Student: The target is a Sel1 repeat family protein from Burkholderiaceae, possibly just one domain: MSKYFLEGREVPETDAASAWFAHAASSGIEISRAIDIWEDAATLEGDNSRLAVGEAGIRIEFTTKK

The starting binder is a nanobody, numbered sequentially rather than by an antibody scheme: QVKLQQSGGGLVQPGGSLRLSCAASESILGDYFWGWYRQAPGNQRELVATIMRRGLKFYADSVKGRFTISRDNAKNTVYLQMNNLEPGDTAVYYCNLQIRNPRGTWDEYWGQGTQVTVSS

This is the structural model for those sequences.
């Protein structure tokens, strides 16, 4: 289960996602692209997408445990 | 070819409720997500709500707390429950389905549109 941080504070996924989608809307990013980035950022291979959500102040920390 | 059929909508008074439905013509396999959009005359189409494949929901600020998106995967259907409707909610509402393709992009499908009119 991943942990989500917004501006350095741990937050529920829903709060981090809301911040991302608000940032994407204000930045002119289409919703399908914003969703793609968000879901890709939650994968181990999603380094570029994690950089993109990082522009909105979001950091995702993976856990290796169930 | 996936086709989307919308139902619901109509004329209601301010404060009223409506439920919109949108059904896909066939079972959807793989990764997909649903959205509801609306377009008032003279305006661009705007996102109202989306429900992602993992069930995470997003709402436009103007509808938060009043609208609820939900889905029934067994019926290939998405819903929009609209409560406490205001005249500003008057628009044509469109459902949107996006399905992940093997090329790593999204195939996009739109419903035909359903008029919602909120007027005293």
């Amino acid at each position: 289960m991943s942990k989500y941080f917004l501006e350095g504070r741990e937050v529920p996924e829903t709060d981090a996602a809301s911040a991302w989608f608000a940032h994407a809307a204000s930045s002119g990013i289409e919703i399908s692209r914003a969703i793609d980035i968000w879901e890709d950022a939650a994968t181990l291979e999603g380094d570029n997408s994690r950089l993109a959500v990082g522009e909105a102040g979001i950091r995702i920390e993976f856990t290796t445990k169930k | 070819q996936v086709k989307l059929q919308q139902s619901g909508g109509g004329l209601v008074q301010p404060g009223g409720s409506l439920r919109l439905s949108c059904a896909a013509s066939e079972s959807i396999l793989g990764d997909y997500f649903w959205g509801w959009y609306r377009q008032a005359p003279g305006n661009q189409r705007e996102l109202v709500a989306t429900i992602m494949r993992r069930g995470l929901k997003f709402y436009a600020d103007s509808v938060k707390g009043r609208f609820t998106i939900s889905r029934d995967n067994a019926k290939n259907t998405v819903y929009l429950q609209m409560n406490n409707l205001e005249p500003g909610d008057t628009a044509v509402y469109y459902c949107n389905l996006q399905i992940r393709n093997p090329r790593g992009t999204w195939d996009e499908y739109w419903g035909q549109g359903t008029q919602v009119t909120v007027s005293s």

Where is the site?

Tutor: On the target's helices, where hydrophobic Phe21, Ile31 and Ile35 lie near acidic Glu13, Asp36 and Glu39. Every structure and binding effect here is computed, not measured. Each trial is compared with the parent sequence, the best binder so far.

Student: The binder's Thr105, in CDR3, has no steady target contact. True or false: with glycine in place of Thr105, it binds less well.

Tutor: False; predicted binding is about the same. The pose shifts, trading binder Arg100's salt bridge for packing elsewhere, but Gly105 makes no steady contact either. The parent stays.

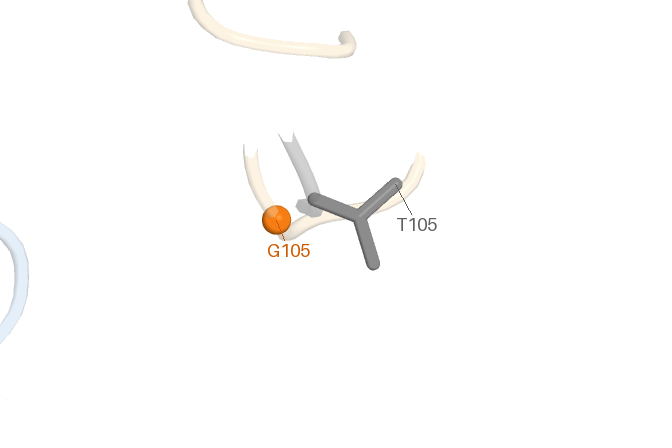
Glycine in place of Thr105, old binder overlaid on the new pose; close-ups show old side chains gray, new ones orange and target residues, when near enough, blue. Only one of the repeated predictions is pictured each time, with dashes for its possible hydrogen bonds; a bond that most other predictions lack is treated as absent in the text.

Student: Leu56 in CDR2 rests on target Thr14, and Trp106 in CDR3 grazes target Ser32 and Asp36. With tyrosine in place of Leu56 and arginine in place of Trp106, does binding go down?

Tutor: Yes, predicted binding falls, and no reliable pose emerges. Either mutation could be responsible.

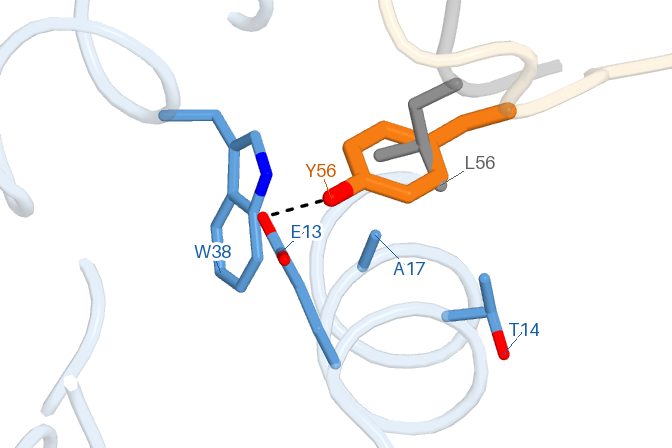
Tyrosine in place of Leu56, with target Glu13, Thr14, Ala17 and Trp38.

Student: Should I expect arginine in place of Leu56 alone, at that Thr14 contact, to boost binding?

Tutor: No, expect a decline, with an uncertain pose. This spot may prefer a compact hydrophobic side chain to a long charged one.

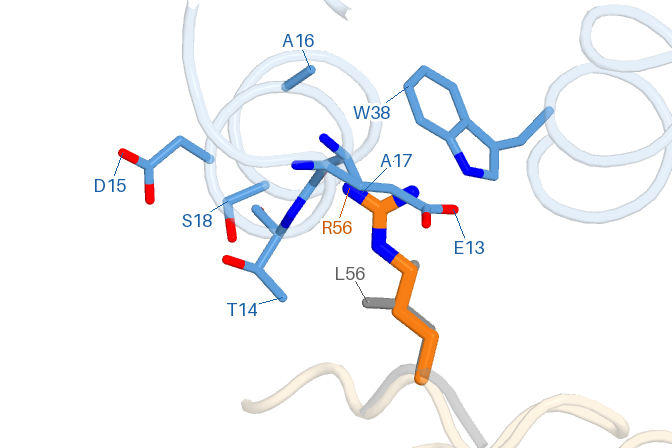
Arginine in place of Leu56, overlaid on the parent's pose near target Glu13, Thr14 and Ala17.

Student: In CDR2, Met52 packs against target Phe21 and Ile35, while Arg54 pairs with target Glu13. Gain, loss or no change from phenylalanine in place of both?

Tutor: A predicted loss, without a dependable pose. Crowding at 52 or the missing charge at 54 could explain it.

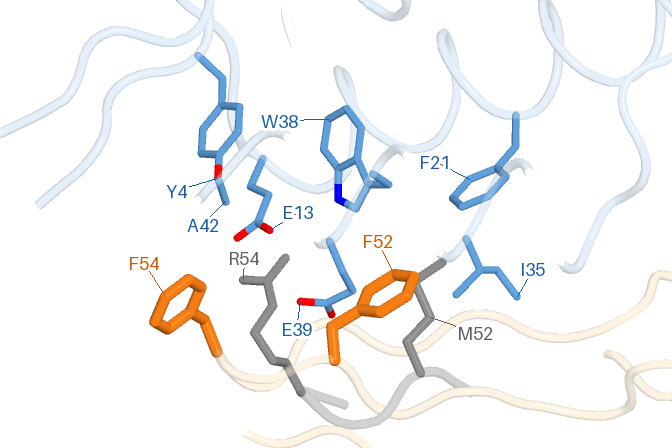
Phenylalanine in place of Met52 and Arg54, with target Glu13, Phe21, Ile35 and Glu39.

Student: Arg100 in CDR3 forms a salt bridge with target Asp36. Does asparagine in place of Arg100 strengthen binding?

Tutor: No, modelled binding weakens and the pose becomes uncertain. Short, neutral asparagine cannot form that bridge, which probably helps anchor the binder.

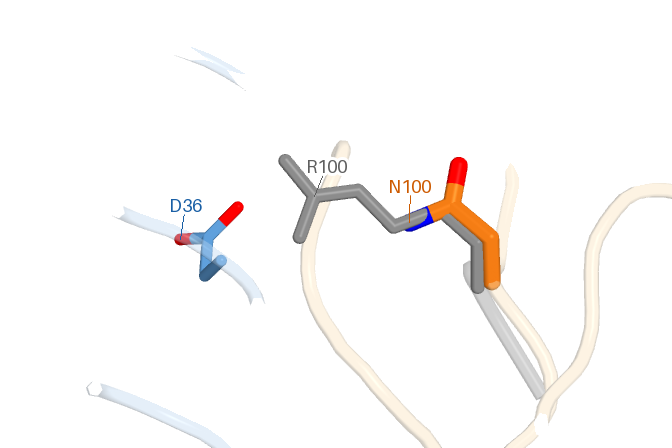
Asparagine in place of Arg100, overlaid on the parent's pose beside target Asp36.

Student: Arg53 in CDR2 packs against target Glu39 and pairs with its charge. True or false: serine in place of Arg53 weakens binding.

Tutor: False; predicted binding holds about level. Ser53 has no steady contact, and binder Asp31 comes near the like-charged Glu39, but Arg100 now bridges to Glu39, perhaps compensating. The parent stays.

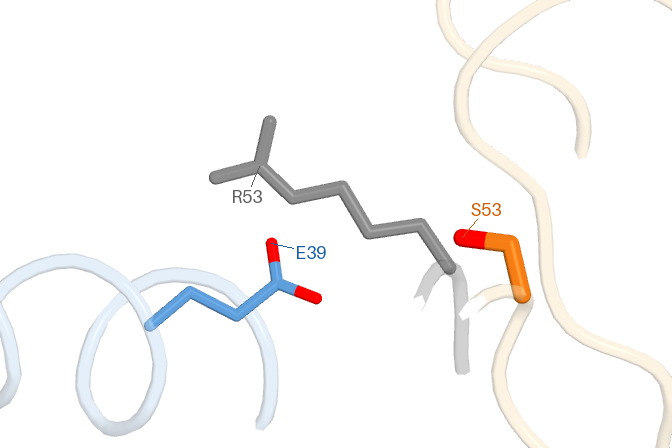
Serine in place of Arg53, with target Glu39.

Student: With lysine in place of Arg100, the partner of target Asp36, does binding go down?

Tutor: No, predicted binding rises greatly, and this becomes the parent sequence. Lys100 keeps the bridge. Binder Met52 gains target Glu39 and Phe58 gains target Ala22, while Arg53 releases Glu39. These small rearrangements don't readily explain so large a gain.

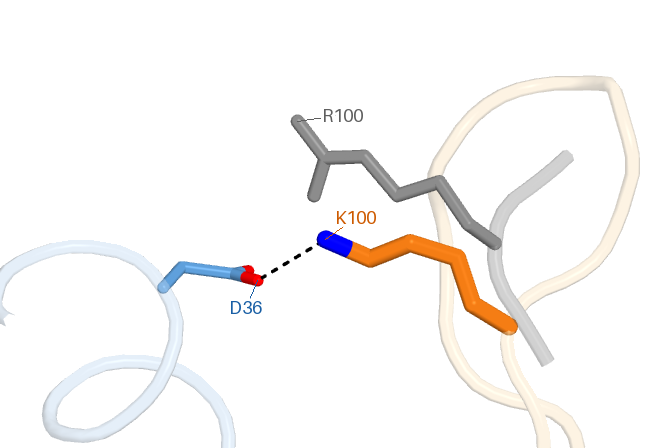
Lysine in place of Arg100, with target Asp36.

Student: Leu29 in CDR1 has no steady contact; Phe58 in CDR2 lies against target Phe21 and Ala22. Should I expect a boost from threonine in place of Leu29 and tyrosine in place of Phe58?

Tutor: Yes, a boost is predicted, and both carry forward. Tyr58 extends the packing to target Ala25, and binder Leu56 picks up target Ala17. Thr29 still has no steady contact. Broader coverage of the helix may help, but neither mutation is tested alone.

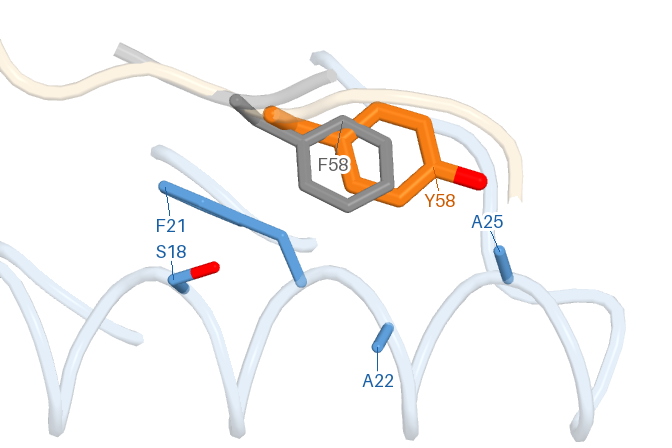
Tyrosine in place of Phe58, with target Ser18, Phe21, Ala22 and Ala25.

Student: Met52 now touches target Phe21, Ile35 and Glu39. Gain, loss or no change from threonine in place of Met52?

Tutor: A predicted gain, giving a new parent. Thr52 keeps Phe21 and Ile35. Binder Leu56 now reaches Phe21, and Lys57 makes a backbone hydrogen bond to target Ser18. The smaller residue may let CDR2 settle closer.

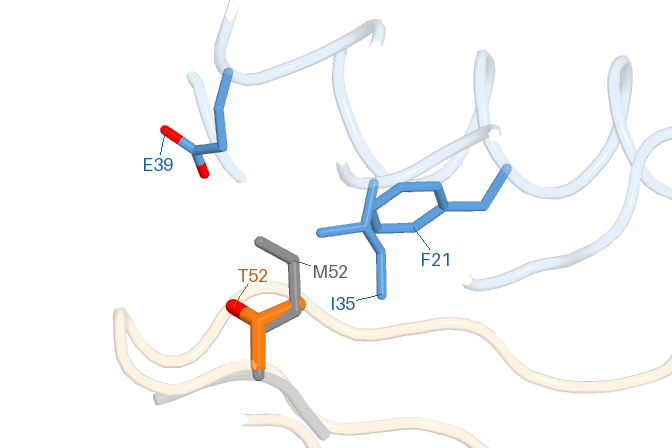
Threonine in place of Met52, with target Phe21, Ile35 and Glu39.

Student: Arg53 now lacks any steady contact. Does lysine in place of Arg53 strengthen binding?

Tutor: No, computed binding stays about the same, so the parent stands. Lys53 is equally uninvolved, and binder Thr52 loses target Phe21 at no evident cost.

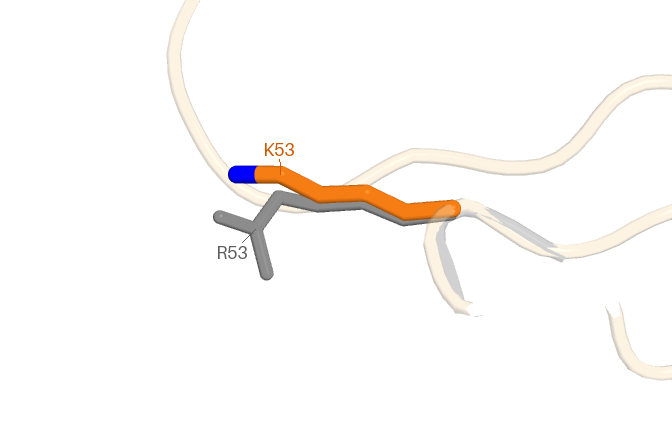
Lysine in place of Arg53, with no target residue close enough to draw.

Student: Tyr58 covers target Phe21, Ala22 and Ala25. True or false: isoleucine in place of Tyr58 weakens binding.

Tutor: True, predicted binding is far weaker. Ile58 touches target Ala17 and Phe21 instead. Binder Thr52 and Leu56 lose Phe21, and the Ser18 hydrogen bond goes. A flat ring probably spans this helix face in a way a branched chain cannot.

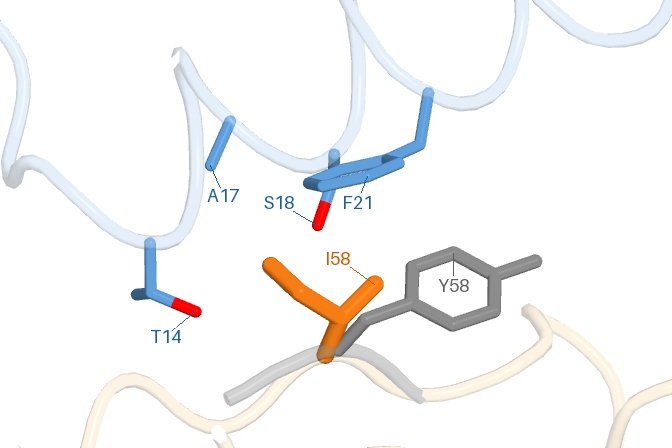
Isoleucine in place of Tyr58, old binder overlaid on the new pose, with target Ala17, Ser18 and Phe21.

Student: Lys100 pairs with target Asp36. With phenylalanine in place of Lys100, does binding go down?

Tutor: Yes, sharply in the prediction, and no trustworthy pose remains. As with asparagine, the likely cause is the missing positive charge.

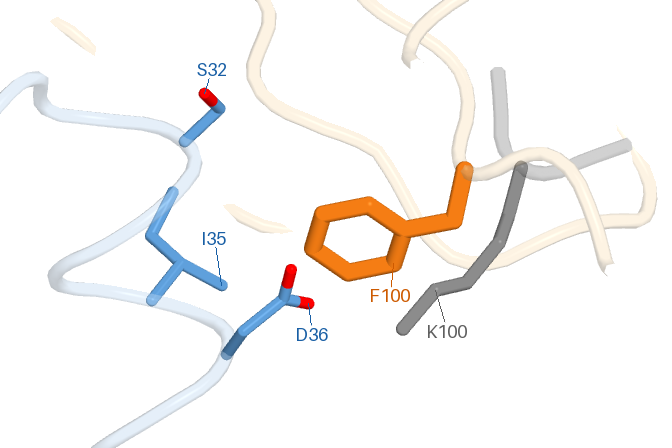
Phenylalanine in place of Lys100, overlaid on the parent's pose near target Ser32, Ile35 and Asp36.

Student: Lys57 in CDR2 has that backbone hydrogen bond to target Ser18. Should I expect a boost from arginine in place of Lys57?

Tutor: No, expect essentially no change. Arg57 keeps the bond, presumably because it uses the main chain. The parent stays.

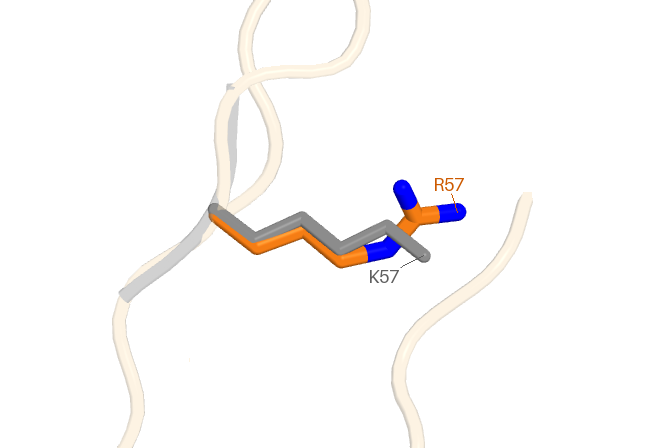
Arginine in place of Lys57, with no target residue close enough to draw.

Student: Phe33 in CDR1 sits against target Ile31, Ser32 and Ile35. Gain, loss or no change from leucine in place of Phe33?

Tutor: A predicted loss. Leu33 keeps Ser32 and Ile35 but misses Ile31, and binder Thr52 slips off target Phe21. Leucine seems too small to cover the patch.

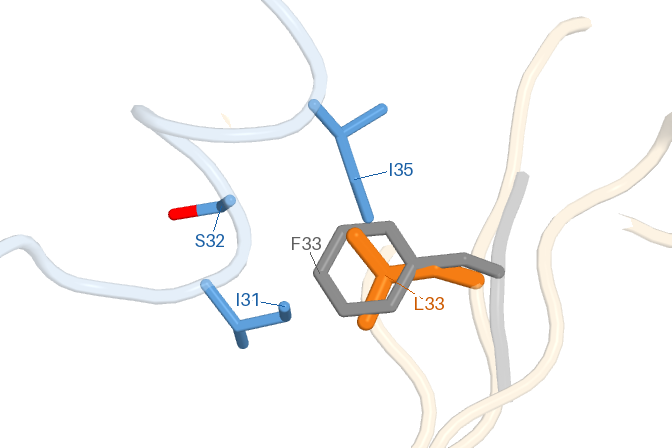
Leucine in place of Phe33, with target Ile31, Ser32 and Ile35.

Student: Arg54 now bridges target Glu13 and Glu39, and Gln98 in CDR3 just brushes target Ser32. Does histidine in place of Arg54, with leucine in place of Gln98, strengthen binding?

Tutor: No, modelled binding gets much weaker. In a different pose, His54 meets target Pro12 and Asp15, and Leu98 meets target Phe21 and Ile31. Losing both bridges is a plausible cause, though the mutations' effects can't be separated.

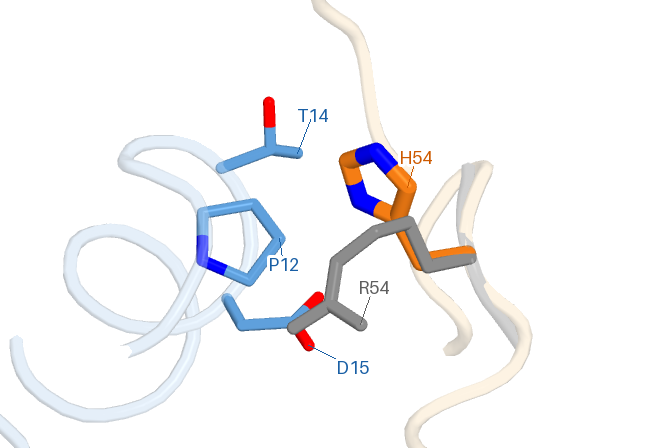
Histidine in place of Arg54, old binder overlaid on the new pose, with target Pro12, Thr14 and Asp15.

Student: True or false: arginine in place of Lys100, opposite target Asp36, now weakens binding.

Tutor: False; predicted binding is about equal, and the parent stays. Arg100 keeps the bridge, though binder Thr52 loses target Phe21. Lysine's earlier advantage apparently depends on the surrounding sequence; the consistent requirement seems to be positive charge.

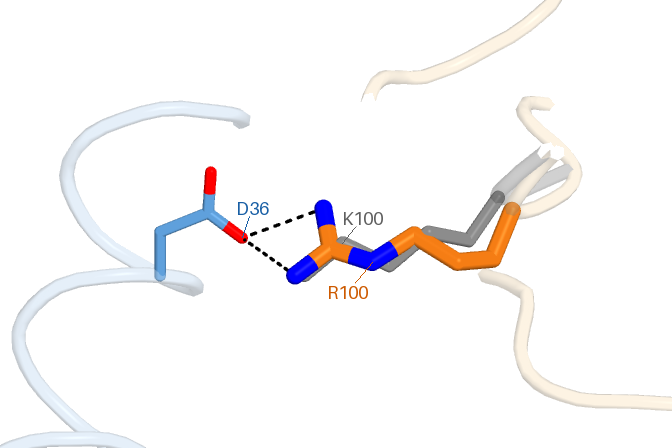
Arginine in place of Lys100, with target Asp36.

Student: With methionine in place of Phe33, on target Ile31, Ser32 and Ile35, does binding go down?

Tutor: Yes, predicted binding drops steeply. Like leucine, Met33 misses Ile31. The binder also loses Thr52's contact with Phe21 and the Ser18 hydrogen bond. A broad, rigid ring probably supports this interface better than a flexible chain.

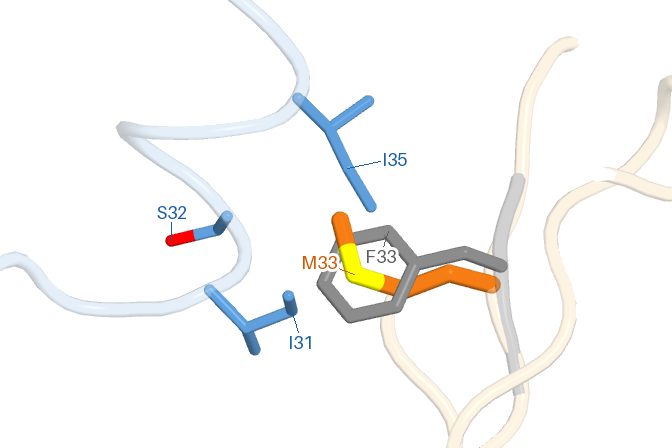
Methionine in place of Phe33, with target Ile31, Ser32 and Ile35.

Student: Thr52 touches target Phe21 and Ile35. Should I expect a boost from valine in place of Thr52?

Tutor: No, expect a decline. Val52 keeps only Ile35, binder Leu56 leaves Phe21, and the Ser18 bond disappears. Valine resembles threonine in size, so smallness alone seems insufficient; the hydroxyl may help shape the loop.

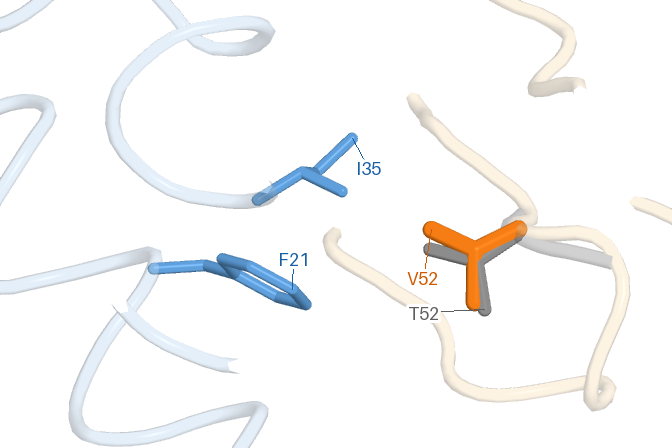
Valine in place of Thr52, with target Phe21 and Ile35.

Student: Gain, loss or no change from leucine in place of Lys57, which bonds to target Ser18?

Tutor: No real change is predicted. The backbone bond survives, though binder Thr52 loses target Phe21. Charge seems dispensable here, and the parent stays.

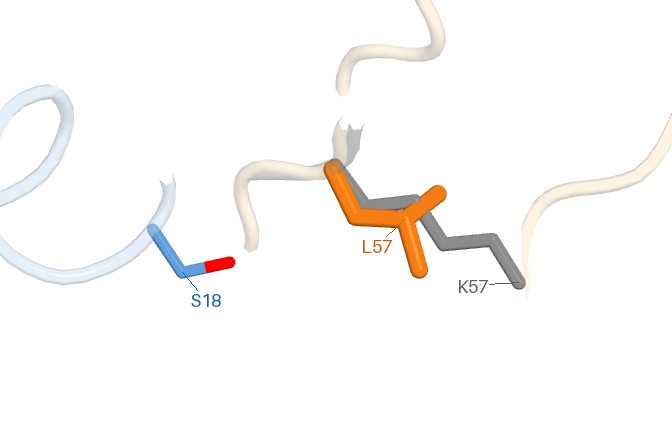
Leucine in place of Lys57, with target Ser18.

Student: Which design is best overall?

Tutor: The one carrying Thr29, Thr52, Tyr58 and Lys100, with a confidently modelled interface and far better predicted binding than the start: QVKLQQSGGGLVQPGGSLRLSCAASESITGDYFWGWYRQAPGNQRELVATITRRGLKYYADSVKGRFTISRDNAKNTVYLQMNNLEPGDTAVYYCNLQIKNPRGTWDEYWGQGTQVTVSS

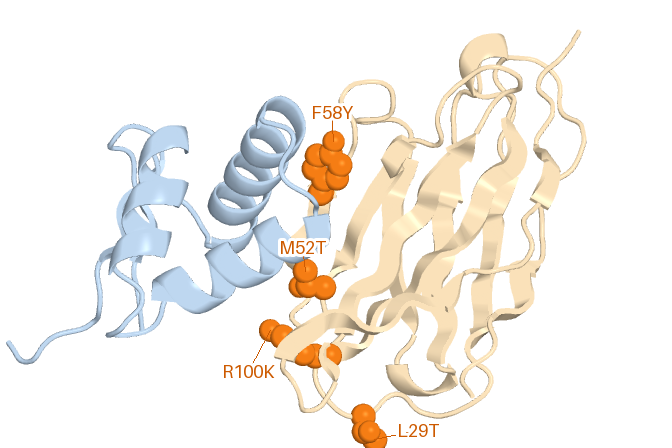
The final complex, target pale blue and binder pale orange, with side chains that differ from the start as orange spheres.

Student: What does this target want from a binder?

Tutor: The predictions favor aromatic rings at binder positions 33 and 58: phenylalanine over target Ile31, Ser32 and Ile35, and tyrosine over target Phe21, Ala22 and Ala25. They favor threonine at 52 and leucine at 56 against target Phe21, and lysine or arginine at 100 for target Asp36. Binder Arg54, bridging target Glu13 and Glu39, and Trp106, packing against and hydrogen-bonding to Asp36, look worth keeping, though neither is mutated alone. Binder positions 53, 57 and 105 tolerate the changes tried. Avoid aliphatic replacements for the rings at 33 and 58, valine at 52, arginine at 56 and an uncharged residue at 100.